# Fitting a minibinder to an EF-hand protein

The site on this EF-hand domain-containing protein from Rhodopseudomonas posed a mixed chemical problem: nonpolar helical surfaces lay among arginines, carboxylates and polar loops. A binder had to cover the greasy parts without stranding charged groups away from water.

Target sequence: MSMRARLAALTVVTILSTAAAAESPSLEHFLEQWDNDGDRAVTLAEIRQGREQRFFAFDTDANGYIDPQEYDRFDKVREAGIARFAPEDQDKIRQVAKGLTRAWNDTDGDGRVSRAEFLDGGETWLKALDKDGDGRVTIKDLS

Starting binder, a three-helix design of 63 residues: QSRERLERLLAFLQAKIERFKAQGERYPEKEAYLREQYDAIAASDALSIEEKIDLLIYLTFFD

Co-folded model of the target and the binder:
């Protein structure tokens, strides 16, 4: 058994493992947050469900809007989560998370985000991420 | 009000933990970490309700 044969076998296994399992921390972070049934595809229904939970969490006075102060807190917590990743991954994670920003969701520009705006922002977010237009966000859309 | 929000956010984190458990061995370290954090937050007398809410939002939606 030669050393070259062992190196070739390890190389093949490593390549398959990295290609299949370790594509991107940003993809795995997105799937952890939004893929409810674990099939590694995020649908509009999953995005709407997750956004409804987030809207509840950030509309602290339950008035049907995320006001500027509430959104500043949302942004601060989101950036704190991004800061835990290695610097080389942070830009991609932030790029994917762009659909959660106030600029994305405040479509009528009044400085606050209604429930309807926040949920509609999820549909536009999915369309922006879904590069092949099949209605799902998968690894090939986020790489 | 705040206590109701706290209970709802605890339920959201619990659902996330159960979702990871249902995915088998995919997230075993993350599941264990989140369970430990859930138990510590739920049992804490030192954290205010608002501090608990902030931690739950972070763990559920951004961690």
């Amino acid at each position: 058994m030669s050393m070259r044969a062992r190196l070739a076998a390890l190389t093949v296994v490593t390549i398959l493992s990295t290609a299949a399992a370790a594509e991107s921390p940003s993809l795995e972070h997105f799937l952890e947050q939004w893929d409810n049934d674990g099939d590694r595809a995020v649908t509009l229904a999953e995005i709407r469900q997750g956004r409804e939970q987030r809207f509840f969490a950030f509309d602290t006075d339950a008035n049907g809007y995320i006001d500027p102060q509430e959104y500043d807190r949302f942004d601060k917590v989101r950036e704190a989560g991004i800061a835990r990743f290695a610097p080389e991954d942070q830009d991609k994670i932030r790029q994917v998370a762009k659909g959660l920003t106030r600029a994305w969701n405040d479509t009528d520009g009044d400085g606050r985000v209604s429930r309807a705006e926040f949920l509609d922002g999820g549909e536009t977010w999915l369309k922006a991420l879904d590069k092949d237009g099949d209605g799902r966000v998968t690894i090939k859309d986020l790489s | 009000q705040s206590r109701e929000r706290l209970e709802r956010l605890l339920a959201f984190l619990q659902a996330k933990i159960e979702r990871f458990k249902a995915q088998g061995e995919r997230y075993p370290e993350k599941e264990a970490y989140l369970r430990e954090q859930y138990d510590a937050i739920a049992a804490s007398d030192a954290l205010s309700i608002e501090e608990k809410i902030d931690l739950l939002i972070y763990l559920t939606f951004f961690d």

All structures and changes in binding described here were predicted, not measured. Each variant was built on the template, meaning the best design up to that point.

## Variant 1

Binder Arg19 went to Lys in helix 1, with Ile57 to Trp and Phe61 to Arg in helix 3. Arg19 had hydrogen-bonded to the target backbone at Glu32 and Asp35, while the other two had covered target Gln53, Arg54, Ala57 and Phe58.

If I had to sum up the prediction, it would be far worse. No reliable pose emerged, so the damage could not be traced to any one substitution.

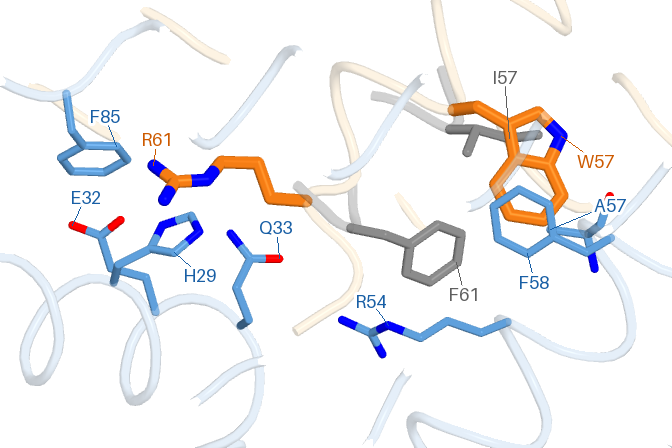
Phe61 to Arg and Ile57 to Trp, overlaid on the earlier pose near target Arg54, Ala57 and Phe58, with old side chains gray, new ones orange and target residues blue. Each close-up shows one of several predicted models, with close polar atoms joined by dashes; the discussion ignores those that don't recur across predictions.

## Variant 2

The binder took Gln23 to Lys and Ile57 to Phe. Gln23, in helix 1, had rested against target Gly38, and Ile57 against target Ala57 and Phe58.

Relative to the template, the pair was predicted to strongly disfavor complex formation. The binder again could not be placed with confidence. An aromatic at position 57 was a suspect shared with the previous variant.

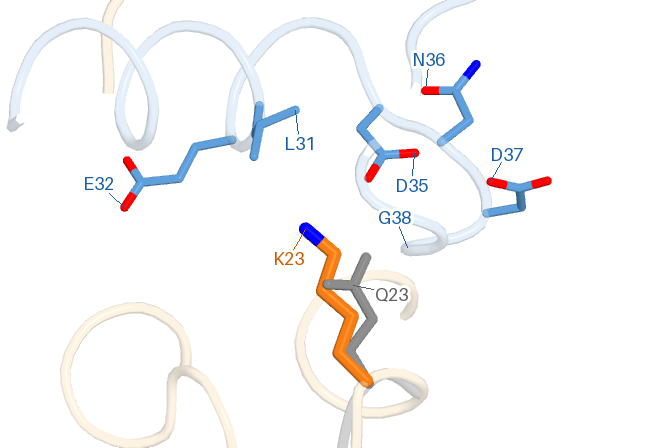
Gln23 to Lys, overlaid on the earlier pose near target Asn36 and Gly38.

## Variant 3

Binder Arg5 went to Lys and Asp54 to Glu. Arg5, early in helix 1, had bonded to the backbone of target Ala57 and touched Thr60; Asp54, in helix 3, had only grazed target Arg73.

These substitutions made predicted binding stronger, and this became the template. Lys5 bonded to the target backbone at both Phe56 and Ala57. Binder Phe62 left target Phe58 and Phe74, gaining contact with Gly81 and a backbone hydrogen bond to Gln33. That rearrangement may have helped, but neither substitution could be credited alone.

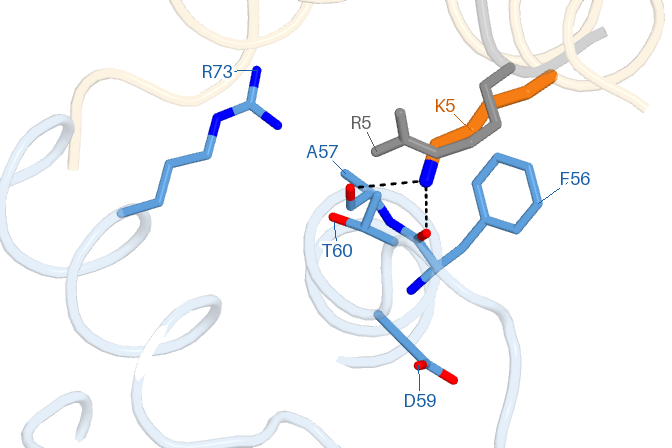
Arg5 to Lys beside target Phe56, Ala57 and Thr60.

## Variant 4

Binder helix 1 received Leu9 to Val and Arg19 to Gln. Leu9 had lain against target Phe56 and Ala57, and Arg19 had reached the target backbone at Glu32 and Asp35.

With these in the binder, predicted affinity fell steeply. There was no trustworthy pose to inspect, although both shorter side chains may have fallen short of their partners.

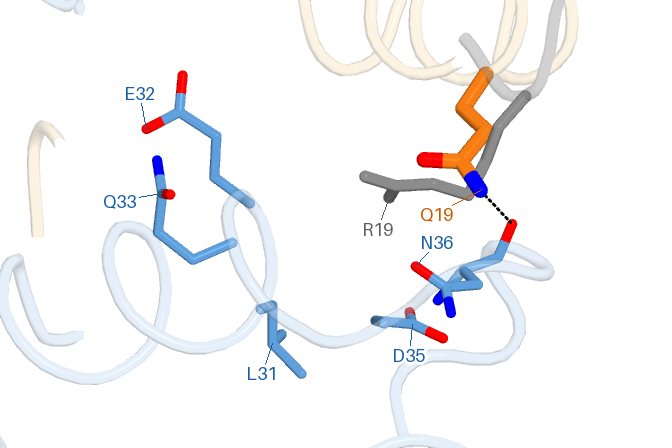
Arg19 to Gln near target Glu32, Asp35 and Asn36.

## Variant 5

Binder Lys5 went back to Arg, with Tyr33 to Phe and Gln37 to Lys in helix 2. Lys5 had bonded to the target backbone at Phe56 and Ala57; the others had lacked steady partners.

In this variant, predicted recognition of the target improved over the template, and all three substitutions were carried forward. Arg5 kept those backbone bonds, Lys37 stayed free of the target, and Phe33 settled against target Val12 and Ile15. Losing the hydroxyl plausibly suited the ring to that nonpolar patch, though this change was not isolated.

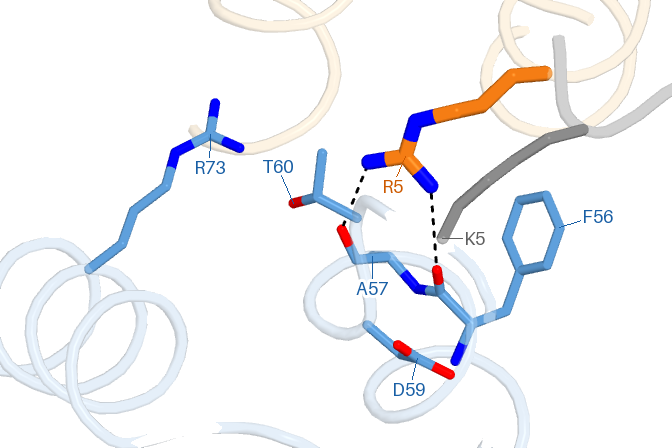
Lys5 to Arg beside target Phe56, Ala57, Thr60 and Arg73.

## Variant 6

Binder Phe12 went to Gln and Ile57 to Tyr. Phe12, in helix 1, had covered target Gln53 and Phe56, while Ile57 had met target Ala57 and Phe58.

In brief, the computed outcome was much worse. Both new residues hydrogen-bonded to the target backbone, but Gln12 gave up target Phe56. The polar bonds probably did not repay the lost aromatic contact or the cost of accommodating a ring at position 57.

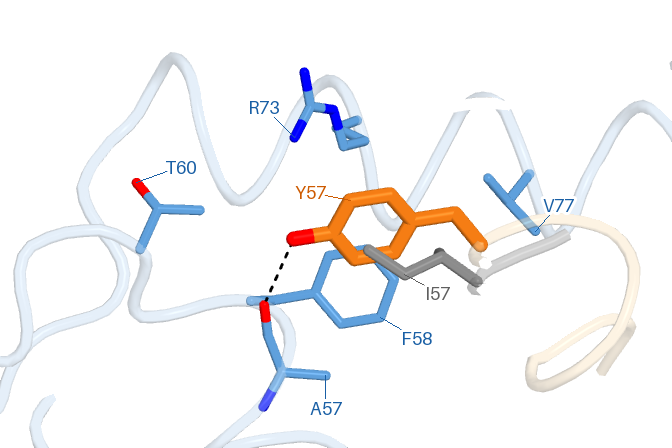
Ile57 to Tyr near target Ala57, Phe58 and Arg73.

## Variant 7

Each binder helix took a substitution: Leu10 to Phe, Ala43 to Arg and Ile53 to Lys. None of the old residues had consistently touched the target.

Relative to the template, these seemed to leave modelled complex formation about unchanged, and they were not kept. The new side chains also stayed off the interface, which probably explained the tolerance.

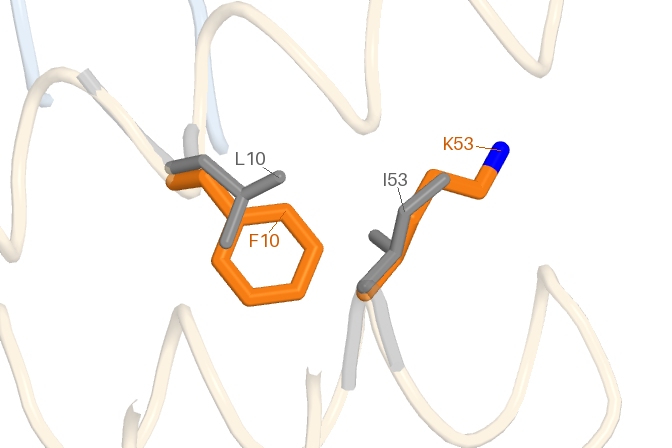
Ile53 to Lys and Leu10 to Phe, with no target residue near enough to draw.

## Variant 8

The binder took Phe12 to Tyr, Phe33 to Tyr and Phe61 to Leu. On the target, Phe12 had touched Gln53 and Phe56; Phe33, Val12 and Ile15; and Phe61, Gln53, Arg54 and Ala57.

The substitutions made predicted binding much weaker. The pose shifted, and although Tyr12 kept its partners, Tyr33 disengaged and Leu61 lost target Ala57. Tyr33 had been similarly idle in the starting design, suggesting that its hydroxyl was unwelcome on the nonpolar patch.

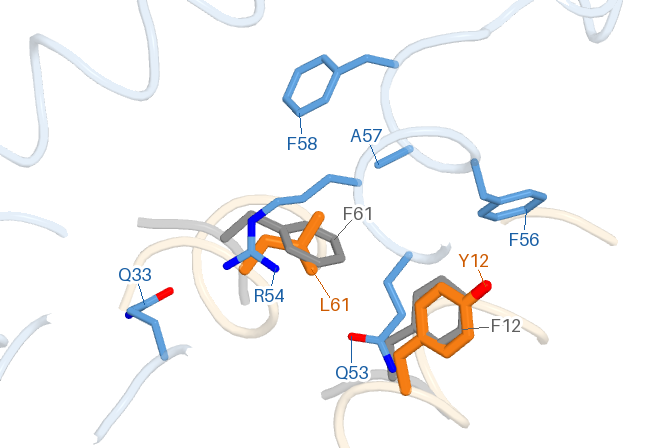
Phe61 to Leu and Phe12 to Tyr beside target Gln53, Arg54, Phe56 and Ala57.

## Variant 9

Binder Arg5 went to Ser and Phe61 to His. Arg5 had held the target backbone at Phe56 and Ala57, and Phe61 had lain across target Gln53, Arg54 and Ala57.

When these went into the binder, expected affinity dropped sharply. In a shifted pose, Ser5 bonded to the backbone of target Thr60, and His61 moved to target Phe58, Phe74 and Val77. A shorter donor and a more polar ring apparently could not hold the original register.

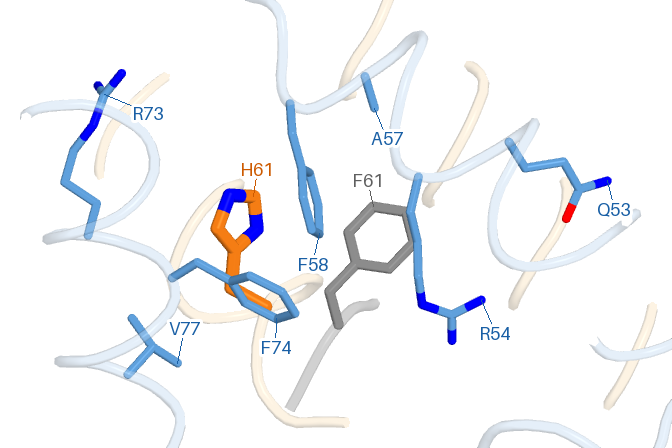
Phe61 to His among target Gln53, Arg54, Phe58, Phe74 and Val77.

## Variant 10

Binder Ile57 went to Val and Phe62 to Met. Ile57 had touched target Ala57 and Phe58; Phe62, in the C-terminal tail, had nestled among target Val12, Val13, Leu16, Val77, Gly81 and Arg84.

Predicted recognition was about equal to that of the template, which stayed. Val57 retained target Phe58, and Met62 kept much of its pocket while losing target Leu16 and Val77. Both positions seemed to tolerate a leaner hydrophobic side chain.

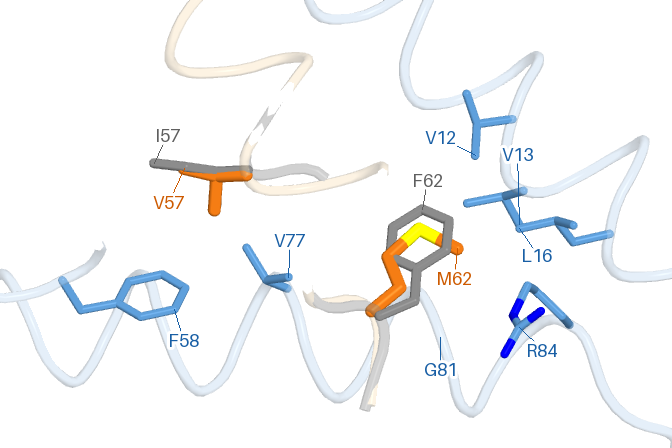
Phe62 to Met and Ile57 to Val near target Val12, Val13, Phe58 and Gly81.

## Variant 11

Binder helix 3 received Tyr58 to Met, Leu59 to Ile and Phe61 to Met. Tyr58 had contacted target Ala9 and Val77, Leu59 target Val12, and Phe61 target Gln53, Arg54 and Ala57.

In a word, the prediction was worse. The replacements kept all those partners, so the local contacts did not explain it. Elsewhere, binder Leu9 lost target Ala57 and binder Lys30 lost target Leu16, perhaps reflecting a poorer overall fit.

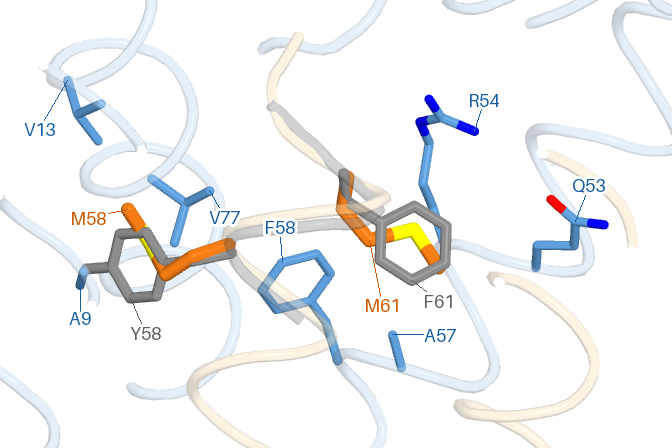
Phe61 to Met and Tyr58 to Met near target Ala9, Arg54, Ala57 and Val77.

## Variant 12

The binder took Leu9 to Phe and Ile57 to Phe. Both old residues had touched target Ala57, with Leu9 also meeting target Phe56 and Ile57 target Phe58.

Against the template, these were computed to disfavor complex formation heavily. Phe9 lost target Phe56, while Phe57 left target Ala57 and reached Arg73, Phe74 and Val77. Binder Arg19 and Phe62 also lost hydrogen bonds, suggesting that the added bulk disturbed the wider interface.

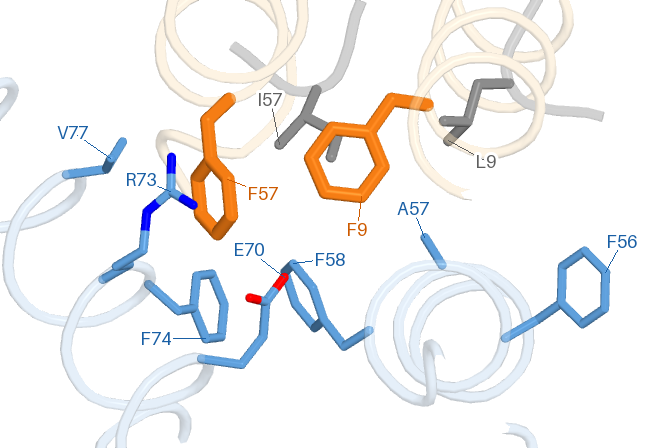
Ile57 to Phe and Leu9 to Phe among target Phe56, Ala57, Phe58 and Phe74.

## Variant 13

Binder Tyr27 went to Asn in the first loop, and Lys30 to Arg in helix 2. Tyr27 had leaned on target Glu32; Lys30 had formed a salt bridge with that glutamate and touched target Leu16.

The pair made modelled binding weaker. Asn27 found no stable partner, and Arg30 lay near target Arg84. Trading a salt bridge and its neighboring ring for a like-charge approach was the likely cost.

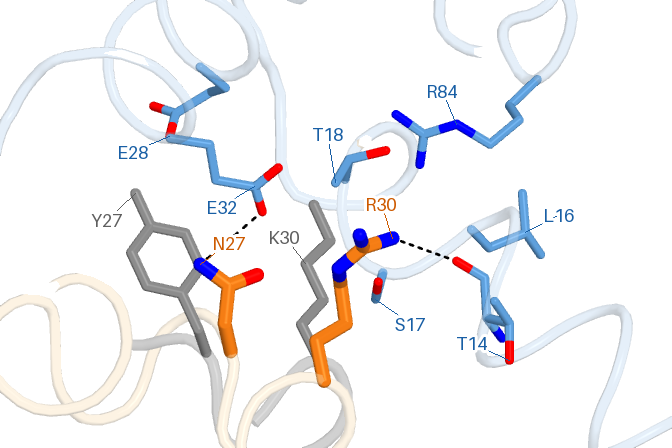
Lys30 to Arg and Tyr27 to Asn near target Leu16, Glu32 and Arg84.

## Variant 14

Binder Glu54 went to Trp and Tyr58 to Ser. Glu54 had brushed target Met1 and Arg73, whereas Tyr58 had spanned target Ala9 and Val77.

Once these were in the binder, predicted affinity fell. Trp54 lay against target Phe58 and Arg73, but Ser58 scarcely reached target Val77. The indole probably could not make up for the gap left by the tyrosine.

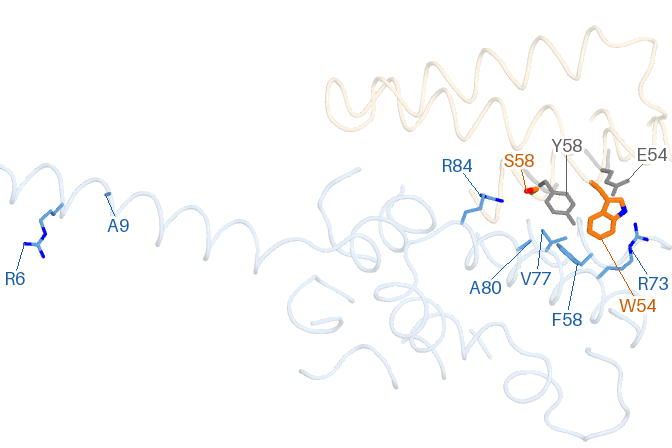
Glu54 to Trp and Tyr58 to Ser near target Ala9, Phe58, Arg73 and Val77.

## Variant 15

The binder took Pro28 to Ala, Ile53 to Lys and Asp63 to Ser. Only the terminal Asp63 had engaged the target, through a salt bridge to Arg54, contacts with Arg78 and Leu100, and a backbone bond to His29.

Computed recognition roughly matched that of the template, which was retained. Ser63 instead made a backbone hydrogen bond to target Gln33. The terminal salt bridge therefore appeared dispensable, perhaps because a chain end could readily rearrange.

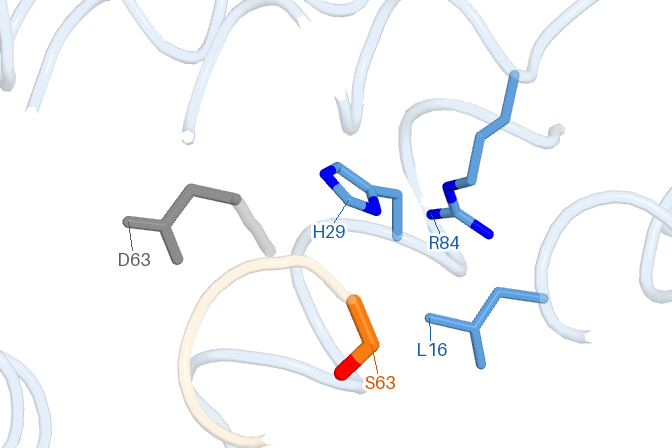
Asp63 to Ser near target His29 and Arg84, with the old binder overlaid on the new pose.

## Variant 16

Binder Leu9 went to Val, Arg26 to Glu and Asp63 to Tyr. Leu9 had touched target Phe56 and Ala57, the loop residue Arg26 had adjoined target Arg40, and Asp63 had paired with target Arg54.

Summed up, the prediction was far worse. The binder shifted, Val9 lost target Phe56, Tyr63 met target Arg84, and Glu26 hardly reached target Arg40 despite its complementary charge. Val9 had also appeared in variant 4, making it a plausible but unproven culprit.

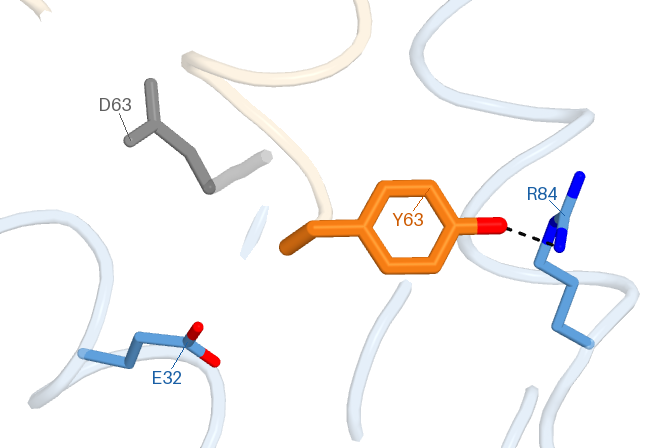
Asp63 to Tyr near target Glu32 and Arg84, with the old binder overlaid on the new pose.

## Variant 17

The binder took Arg26 to Lys, Tyr58 to Leu and Phe62 to Trp. Arg26 had touched target Arg40, Tyr58 target Ala9 and Val77, and Phe62 the pocket between target Val12 and Val77.

Relative to the template, the set seemed to disfavor predicted complex formation. Lys26 remained near the like charge, and neither Leu58 nor Trp62 contacted target Val77. Losing it from both positions may have mattered, since its loss from position 62 had been tolerated in variant 10.

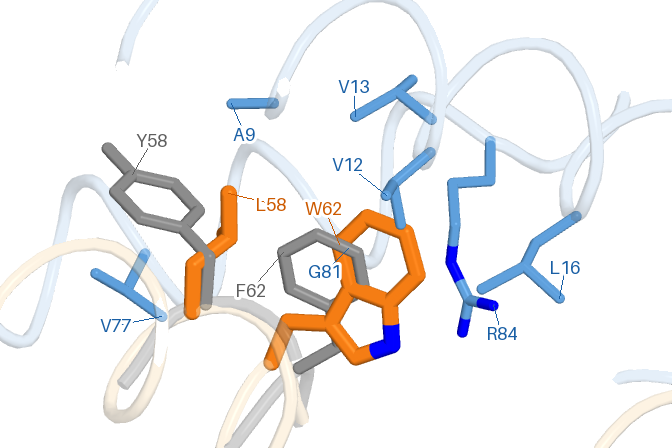
Phe62 to Trp and Tyr58 to Leu near target Ala9, Val12, Val77 and Arg84.

## What the target wanted

The best design was variant 5, predicted to bind far better than the start. Its net substitutions were Tyr33 to Phe, Gln37 to Lys and Asp54 to Glu.

Final sequence: QSRERLERLLAFLQAKIERFKAQGERYPEKEAFLREKYDAIAASDALSIEEKIELLIYLTFFD

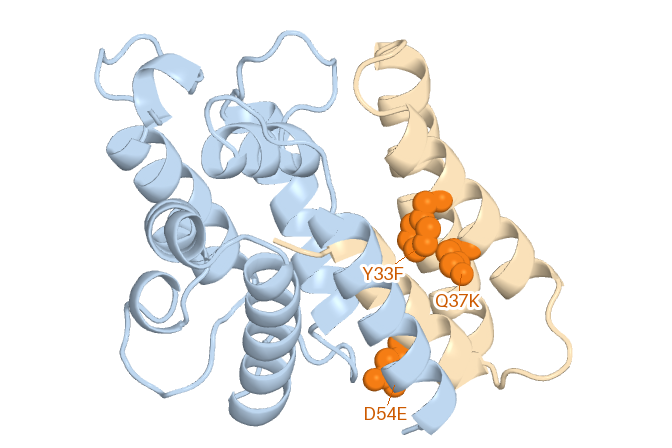
The final complex, with the target pale blue, the binder pale orange and side chains differing from the start as orange spheres.

The predictions favored closely fitted hydrophobic side chains on two target surfaces, although grouped substitutions left each assignment an inference. Along target Gln53 to Phe58, they favored binder Leu9, Phe12 and Phe61, with a compact branched residue, Ile or Val, at position 57. Against the target's N-terminal helix and Val77, they favored binder Phe33, a ring such as Tyr58, and Phe or Met at position 62.

Around these, the favored polar residues were long and basic: binder Arg5 and Arg19 reaching the target backbone, and binder Lys30, flanked by Tyr27, pairing with target Glu32. Lys also served at position 5, and the terminal Asp seemed optional.

The changes to avoid, as predicted, were aromatics at binder position 57, replacement of Leu9 or Phe61, shorter side chains at position 19, and loss of the ring at position 58. New hydrogen bonds or extra contacts did not rescue variants carrying them.